Mutating a minibinder against a STAS domain protein

The target is a STAS domain-containing protein from Betaproteobacteria.

Target sequence: MINFNKSQWNLSGDLTIEKIPTIIELIKKQKTDKKTIIDFSKVTSIDTSTLSLIFELQREAKKNQSHFTFKNLPKNLNSLAKLYGVEDLISSLH

Starting minibinder: SRVLEEFEREAKKLGLSEDEIFDHSAKFLFFTAALVRLREESEGELSEEEIEEIGFEAAFIYLNWLASKLQ

Computed backbone of the complex, before any changes:
């Protein structure tokens, strides 16, 4: 799930195929500050669809001329990003 | 490592703009997640190598489908 607290967005629980479309819809409706922290510290599960969320965040950042900093990325999300060849995209978004 | 690079390279050959490729990349990754889920339900927990293999299979399926729509 996602909690919007001004310049810090807190992700929690499952970020898997069942939840990602809803999270993306919520993000598209949210007002974005110039700089926002995306905190994964309470995320308990991820799958390949979590990478789709990261792409959507990058689209929103470009559209709004803003920047996301990712914090507390789960190790398995970093591994999955490397596996699919998008690890540089994650690091460039901080 | 190179799943998404190959996807993006092939999508460029189909004539998609950078914005279209980025949008389709997000959809492609979601499609891939569905295929991983189906394989897991059939075979149980998958290795990273199997997940990467599904990524390449998904890219082939998605790109062929996309090409057919662009005729």
């Amino acid at each position: 799930m996602i909690n919007f607290n001004k310049s810090q967005w807190n992700l929690s629980g499952d970020l898997t195929i069942e939840k990602i479309p809803t999270i993306i819809e919520l993000i598209k409706k949210q007002k974005t500050d110039k700089k926002t922290i995306i905190d994964f510290s309470k995320v308990t599960s991820i799958d390949t669809s979590t990478l789709s969320l990261i792409f959507e965040l990058q689209r929103e950042a470009k559209k709004n001329q803003s920047h996301f900093t990712f914090k507390n990325l789960p190790k398995n999300l970093n591994s999955l990003a490397k596996l699919y060849g998008v690890e540089d995209l994650i690091s460039s978004l901080h | 490592s190179r799943v998404l690079e190959e996807f993006e390279r092939e999508a460029k050959k189909l004539g998609l703009s950078e914005d279209e490729i980025f949008d389709h990349s997000a959809k492609f990754l979601f499609f891939t997640a569905a295929l991983v889920r189906l394989r897991e339900e059939s075979e149980g927990e998958l290795s990273e190598e199997e997940i990467e293999e599904i990524g390449f299979e998904a890219a082939f399926i998605y790109l062929n489908w996309l090409a057919s729509k662009l005729q």

All structures and binding effects here are predictions rather than measurements, and they may be mistaken.

Q: Leu4, in the binder's first helix, rests against the target's Phe55 and Val86 and shares a backbone hydrogen bond with its Tyr84. What does L4I do?

A: It ranks far better than the start and becomes the parent, the best design so far and the base for further mutations. Ile4 keeps the hydrogen bond and lies along target Tyr84, Gly85 and Val86. Isoleucine branches closer to the backbone than leucine, which may suit this stretch.

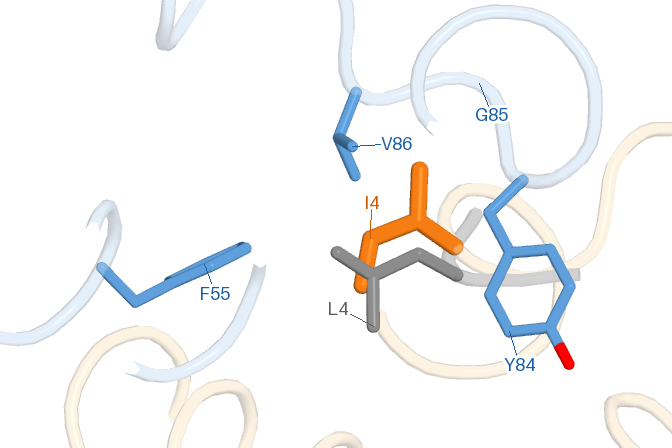
L4I beside target Phe55, Tyr84, Gly85 and Val86, with the old side chain gray, the new one orange and target residues blue. Only one of the repeated predictions is pictured each time, with dashes for its possible hydrogen bonds; the text goes by what most predictions agree on, which may be fewer bonds.

Q: Binder Asp23, in the second helix, leans on target Arg59 and forms a salt bridge with it. How does D23T fare?

A: It is predicted to be very harmful, and the parent stays. The variant cannot be placed reliably on the target. A neutral, branched threonine is probably a poor substitute for an acidic side chain beside arginine.

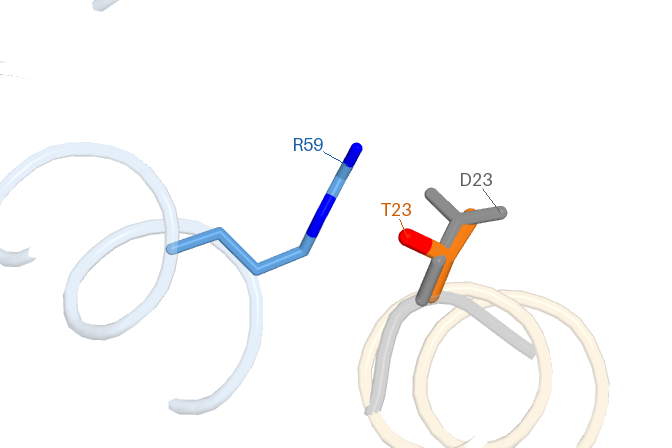
D23T laid onto the parent's pose, near target Arg59.

Q: In the binder's second helix, Phe22 contacts target Phe55, Gln58, Arg59 and Leu89, while Val36 only grazes target Thr48 and Tyr84. What comes of F22L/V36E?

A: The pair outperforms the parent in silico and is carried forward. Leu22 trades target Leu89 for Lys62, and Glu36 hydrogen-bonds to Thr48 and Tyr84. Binder Glu18 and Asp19 gain salt bridges to target Lys62 and Arg59, respectively, though Ile4 loses its backbone bond. Reaching the target's hydroxyl groups plausibly helps, but neither mutation can be credited alone.

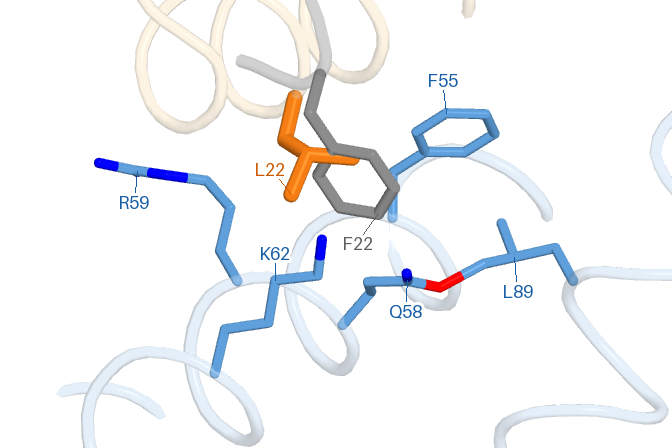
F22L among target Phe55, Gln58, Arg59, Lys62 and Leu89.

Q: Binder Leu22 now touches target Phe55, Gln58, Arg59 and Lys62, and Glu36 bonds to target Thr48 and Tyr84. What about L22F/E36I?

A: It ranks worse and is dropped. Phe22 regains target Leu89, and Ile36 touches Thr48 but cannot replace the glutamate's hydrogen bonds. Their loss is a likely cost, although the returning phenylalanine could contribute.

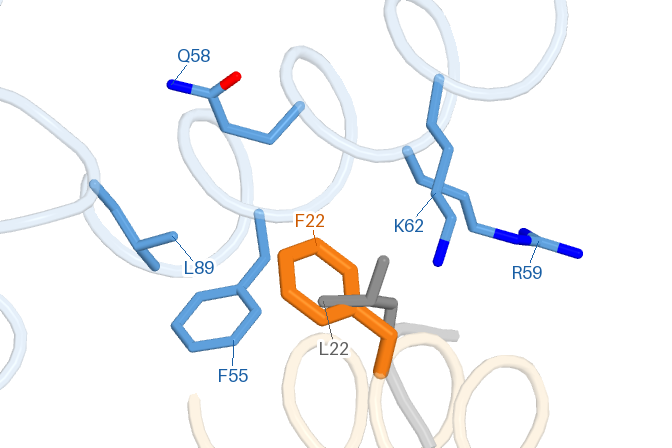
L22F with target Phe55, Gln58, Arg59, Lys62 and Leu89.

Q: Toward opposite ends of the binder's second helix, Asp19 pairs with target Arg59, and Arg37 with target Glu18 and Asp47. What happens with D19Y/R37F?

A: It is predicted to weaken binding greatly, and no dependable complex emerges. Aromatic rings cannot replace the salt bridges and may crowd the interface, but either mutation could be responsible.

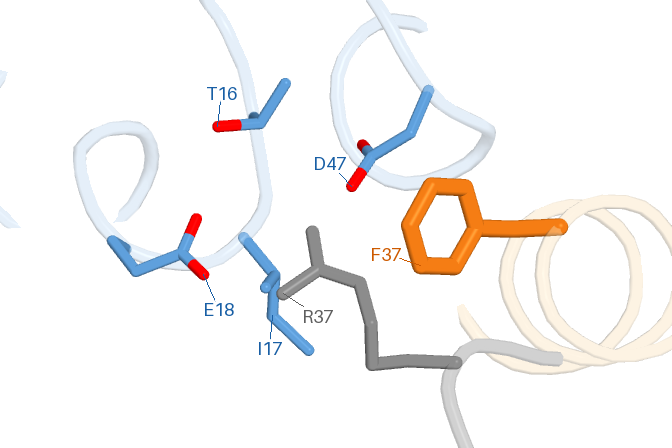
R37F laid onto the parent's pose, near target Thr16, Ile17, Glu18 and Asp47.

Q: Binder Ala26, in the second helix, touches target Ser52 and Glu56, with a backbone hydrogen bond to the serine. Binder Glu52, in the third, has no lasting contact. How does A26G/E52Q do?

A: It ranks better and becomes the parent. Gly26 keeps the hydrogen bond, and Gln52 meets target Leu83. Binder Ile4 recovers its backbone bond, and Leu29 reaches target Thr48. Glycine may let the helix settle closer, though the glutamine could also explain the gain.

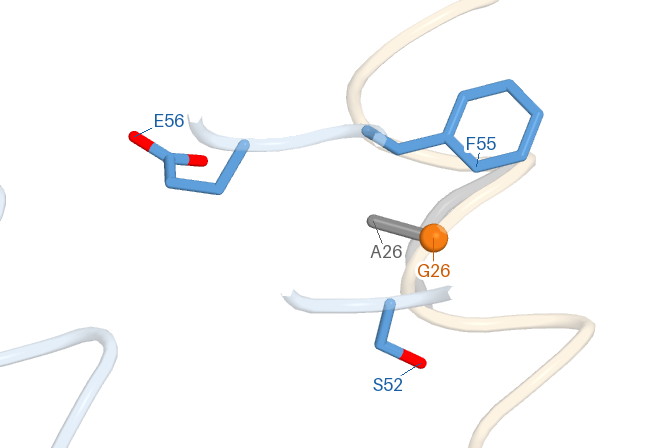
A26G facing target Ser52, Phe55 and Glu56.

Q: Glu48, in the binder's third helix, lies against target Leu83. Does shortening it with E48D matter?

A: The mutation is predicted to be harmless but brings no gain, so it is not kept. Asp48 still touches Leu83, suggesting that this contact does not need the extra length.

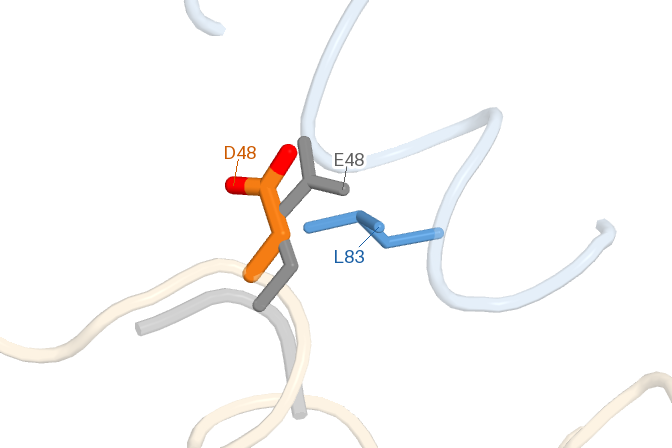
E48D next to target Leu83.

Q: Neither Glu8 in the binder's first helix nor Asn64 in its third holds a steady target contact. What is the effect of E8M/N64D?

A: The variant underperforms badly in silico. Met8 reaches target Phe55, while binder Ile4 loses target Phe55, Gly85 and its bond to Tyr84. Asp64 still has no partner. The contacts do not settle which mutation causes the drop.

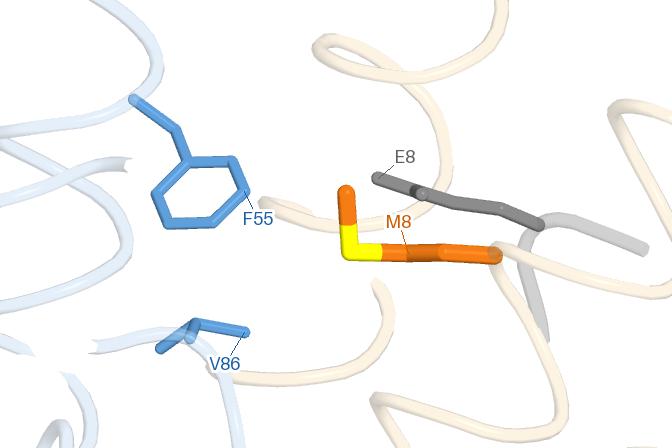
E8M near target Phe55 and Val86.

Q: In the binder's second helix, His24 has no regular partner, while Phe30 sits on target Ile17, Pro21 and Ser49, with a backbone bond to Ser52. Where does H24K/F30Y rank?

A: It ranks far worse. Lys24 remains unengaged, and Tyr30 adds target Ile20 and a hydrogen bond to the backbone of Ile17. Burying a hydroxyl in this largely nonpolar patch may cost more than the bond returns, though the lysine is not ruled out.

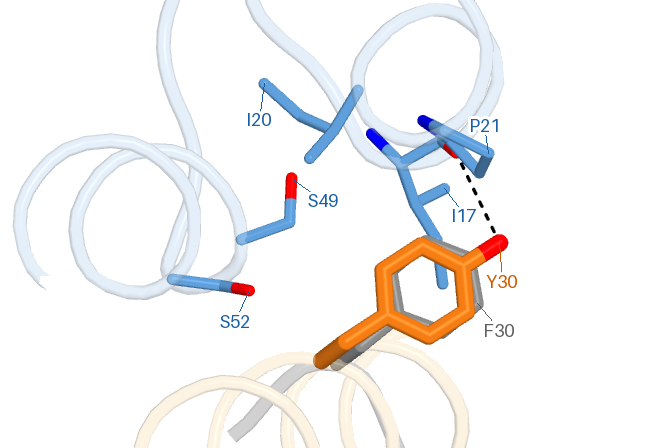
F30Y against target Ile17, Ile20, Pro21, Ser49 and Ser52.

Q: Binder Glu8 lacks a steady contact, and Asp23 forms a salt bridge with target Arg59 while lying near the target's negative Glu56. What does E8M/D23E do?

A: It ranks about level with the parent and is not adopted. Met8 again touches target Phe55, and Glu23 rests on Arg59 without the salt bridge, so that bridge may be dispensable if an acidic side chain stays in contact. Since Met8 is tolerated here, N64D becomes the likelier cause of the E8M/N64D result.

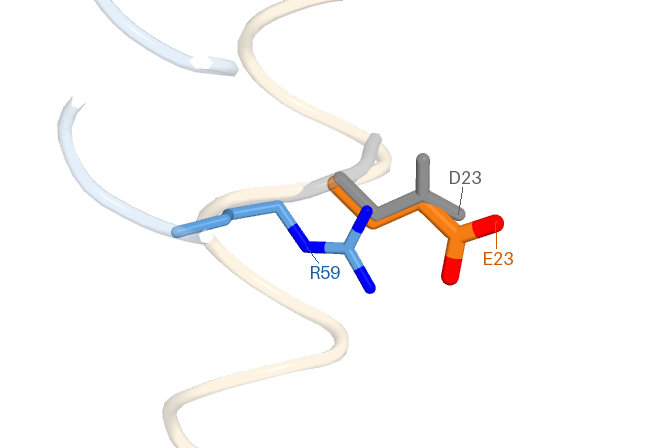
D23E beside target Arg59.

Q: Binder Phe30 covers target Ile17, Pro21 and Ser49, and nearby Thr32 touches target Tyr84. How does F30L/T32I compare?

A: It is predicted to be harmless, with no advantage, and the parent stands. Leu30 contacts target Ile17, Ile20, Ser49 and Ser52, and Ile32 adds target Thr48, while binder Ile4 loses some contacts. Position 30 seems able to do without a ring, although gains and losses may be cancelling.

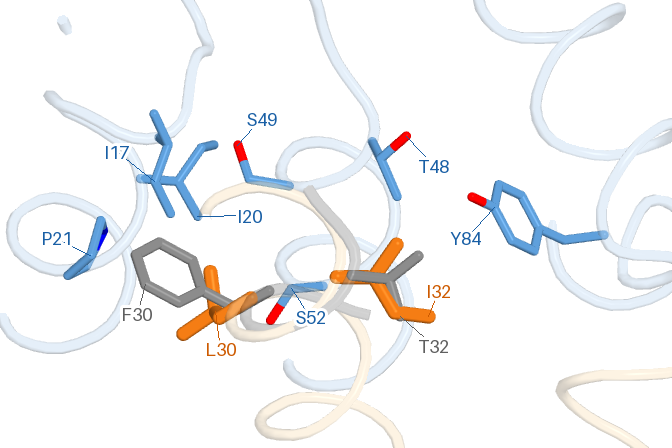
F30L/T32I with target Ile17, Ile20, Pro21, Thr48, Ser49, Ser52 and Tyr84.

Q: Binder Glu36 hydrogen-bonds to target Thr48 and Tyr84, and binder Glu48 touches target Leu83. What follows from E36K/E48Q?

A: Predicted binding is much weaker, with no trustworthy placement. Lysine cannot accept hydrogen bonds as glutamate does, making E36K the likelier cause, but E48Q is not tested separately.

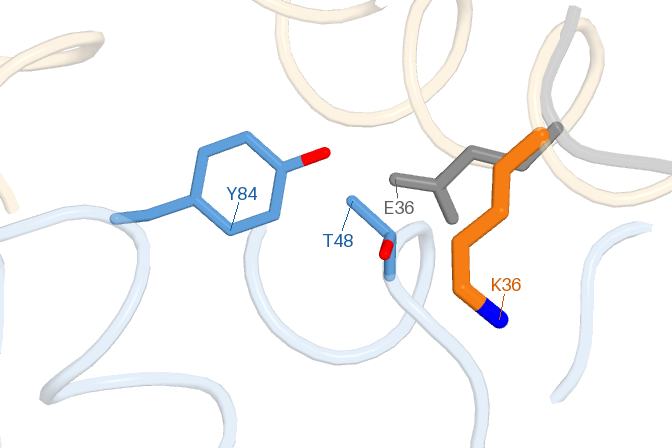
E36K laid onto the parent's pose, by target Thr48 and Tyr84.

Q: What about F30E alone, replacing the binder's ring on target Ile17, Pro21 and Ser49?

A: It is predicted to be very harmful. The complex is too uncertain to show new contacts, but a charged carboxylate would presumably have to shed water to sit on this greasy patch, with little in return.

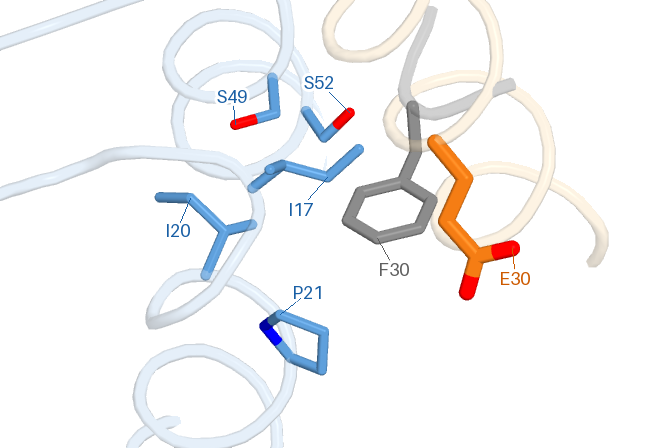
F30E laid onto the parent's pose, among target Ile17, Ile20, Pro21, Ser49 and Ser52.

Q: Binder Asp23 pairs with target Arg59, and Ile51, in the binder's third helix, nestles against target Leu83 and Tyr84. How does D23G/I51N fare?

A: It ranks far worse. Neither new residue keeps a steady contact, the binder shifts, and its Gly26 and Phe30 lose their backbone bonds to target Ser52. Removing a charged contact and a hydrophobic one together probably lets it slip, though their shares are unknown.

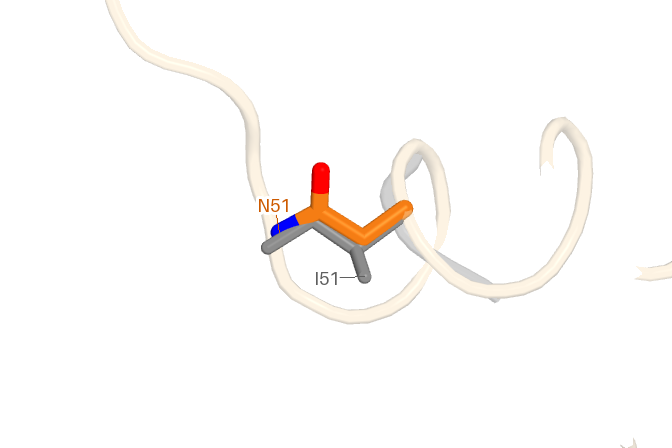
I51N with the old binder laid onto the new pose, and no target residue close enough to draw.

Q: Binder Gly26 meets target Ser52 through a backbone hydrogen bond. What happens when G26Q gives it a side chain?

A: The design underperforms by a wide margin in silico. Gln26 keeps the bond and touches target Ile24 and Ser52, but binder Ile4 loses target Gly85, and Leu29 loses target Thr48. The added bulk seems to prop the surfaces apart.

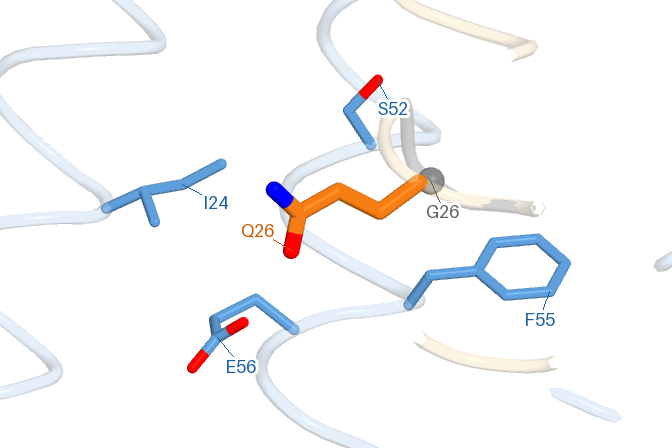
G26Q near target Ile24, Ser52, Phe55 and Glu56.

Q: Leu29, midway along the binder's second helix, contacts target Thr48, Leu51, Phe55 and Tyr84, and binder Glu36 bonds to the same Thr48 and Tyr84. What does L29I/E36K do?

A: It is predicted to weaken binding sharply. Ile29 touches target Leu51, Ser52 and Phe55 but misses Thr48 and Tyr84, and Lys36 only brushes Thr48. The backbone bonds to Ser52 also disappear. Both Lys36 variants fare poorly, which points toward the lysine, although the altered packing at 29 may add to the loss.

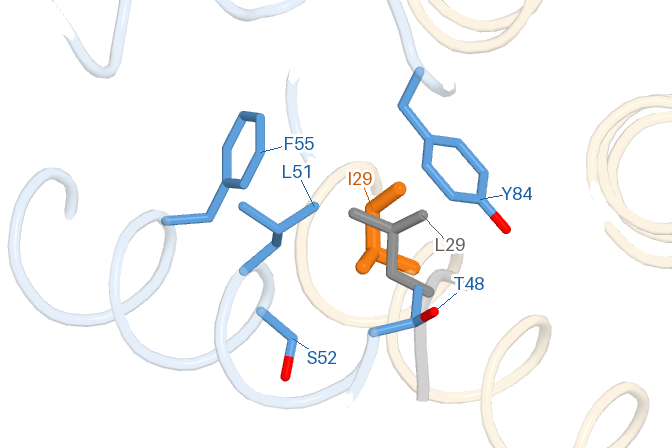
L29I among target Thr48, Leu51, Ser52, Phe55 and Tyr84.

Q: On the binder's second helix, Ser25 touches target Phe55, and Ala33 touches target Thr48 and Ser49. How does S25L/A33N turn out?

A: It ranks far below the parent, and its position on the target is unresolved. Both mutations enlarge small interface residues, so crowding at one or both sites is a reasonable guess.

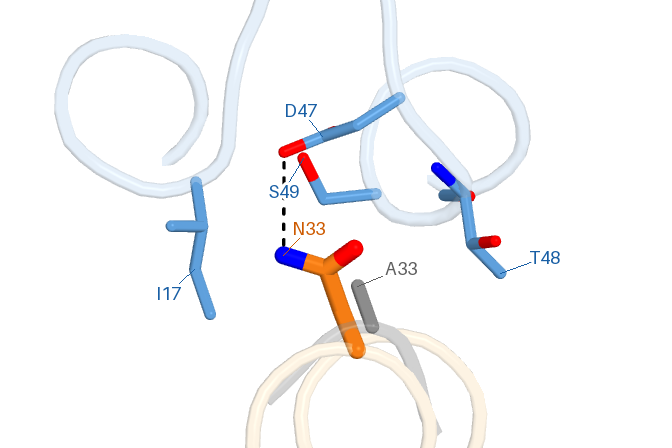
A33N by target Ile17, Asp47, Thr48 and Ser49.

Q: Binder Asp19 forms a salt bridge with target Arg59. What does lengthening it with D19E change?

A: The mutation is predicted to be harmless, ranking about the same, and is not kept. Glu19 makes the same bridge, so charge appears to matter more than length here.

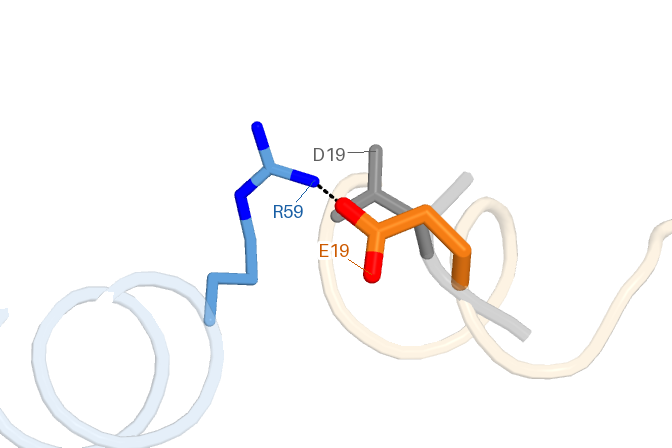
D19E beside target Arg59.

Q: Binder Glu18, early in the second helix, pairs with target Lys62, and the backbone of Gly26 bonds to target Ser52. What is the result of E18Q/G26F?

A: It is predicted to be very harmful. Gln18 loses the salt bridge, and Phe26 presses on target Ser52, Phe55 and Glu56 without the backbone bond. Binder Asp19 switches from target Arg59 to Lys62. As with G26Q, bulk at 26 is a likely cause, though the lost charge may matter too.

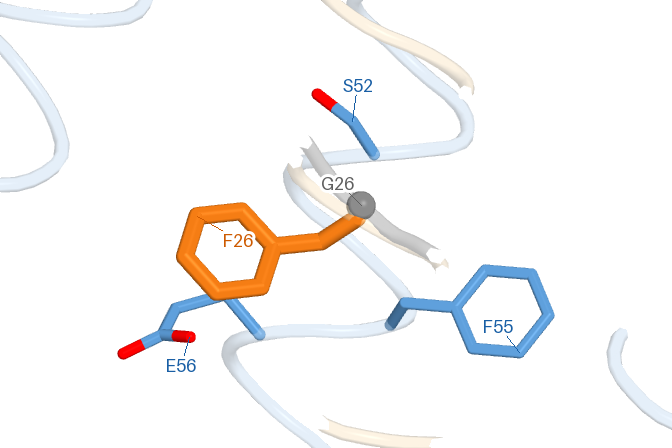
G26F against target Ser52, Phe55 and Glu56.

The best design overall carries L4I/F22L/A26G/V36E/E52Q. It ranks far better than the start, and its interface is predicted with confidence.

Final sequence: SRVIEEFEREAKKLGLSEDEILDHSGKFLFFTAALERLREESEGELSEEEIQEIGFEAAFIYLNWLASKLQ

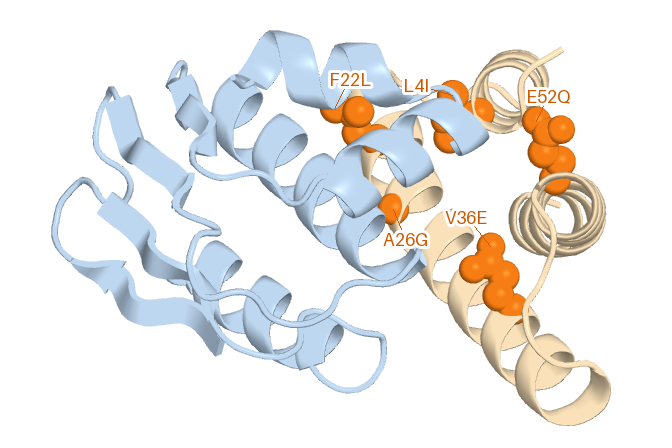
The whole final complex, with the target pale blue, the binder pale orange and the side chains that differ from the start as orange spheres.

The predictions favor a binder whose second helix lies close against the target, with nonpolar side chains at the center. Binder Leu22 and Leu29 share target Phe55, and position 30 suits phenylalanine on the target's Ile17 patch, or leucine when paired with Ile32. Positions 25, 26 and 33 appear to need small residues, with the clearest evidence at 26. From the flanking helices, Ile4 and Ile51 hold the target's Leu83 to Val86 stretch, and isoleucine at 4 is the one gain traced to a single mutation.

Around that center, the favored design matches the target's polar groups. Acidic binder residues at 18, 19 and 23 face target Lys62 and Arg59, Glu36 bonds to target Thr48 and Tyr84, and Arg37 pairs with target Glu18 and Asp47. The predictions argue most directly against threonine at 23, bulk at 26 and a negative charge at 30. Paired mutations also caution against lysine at 36, tyrosine at 30, asparagine at 51 and replacing salt bridges with aromatic rings.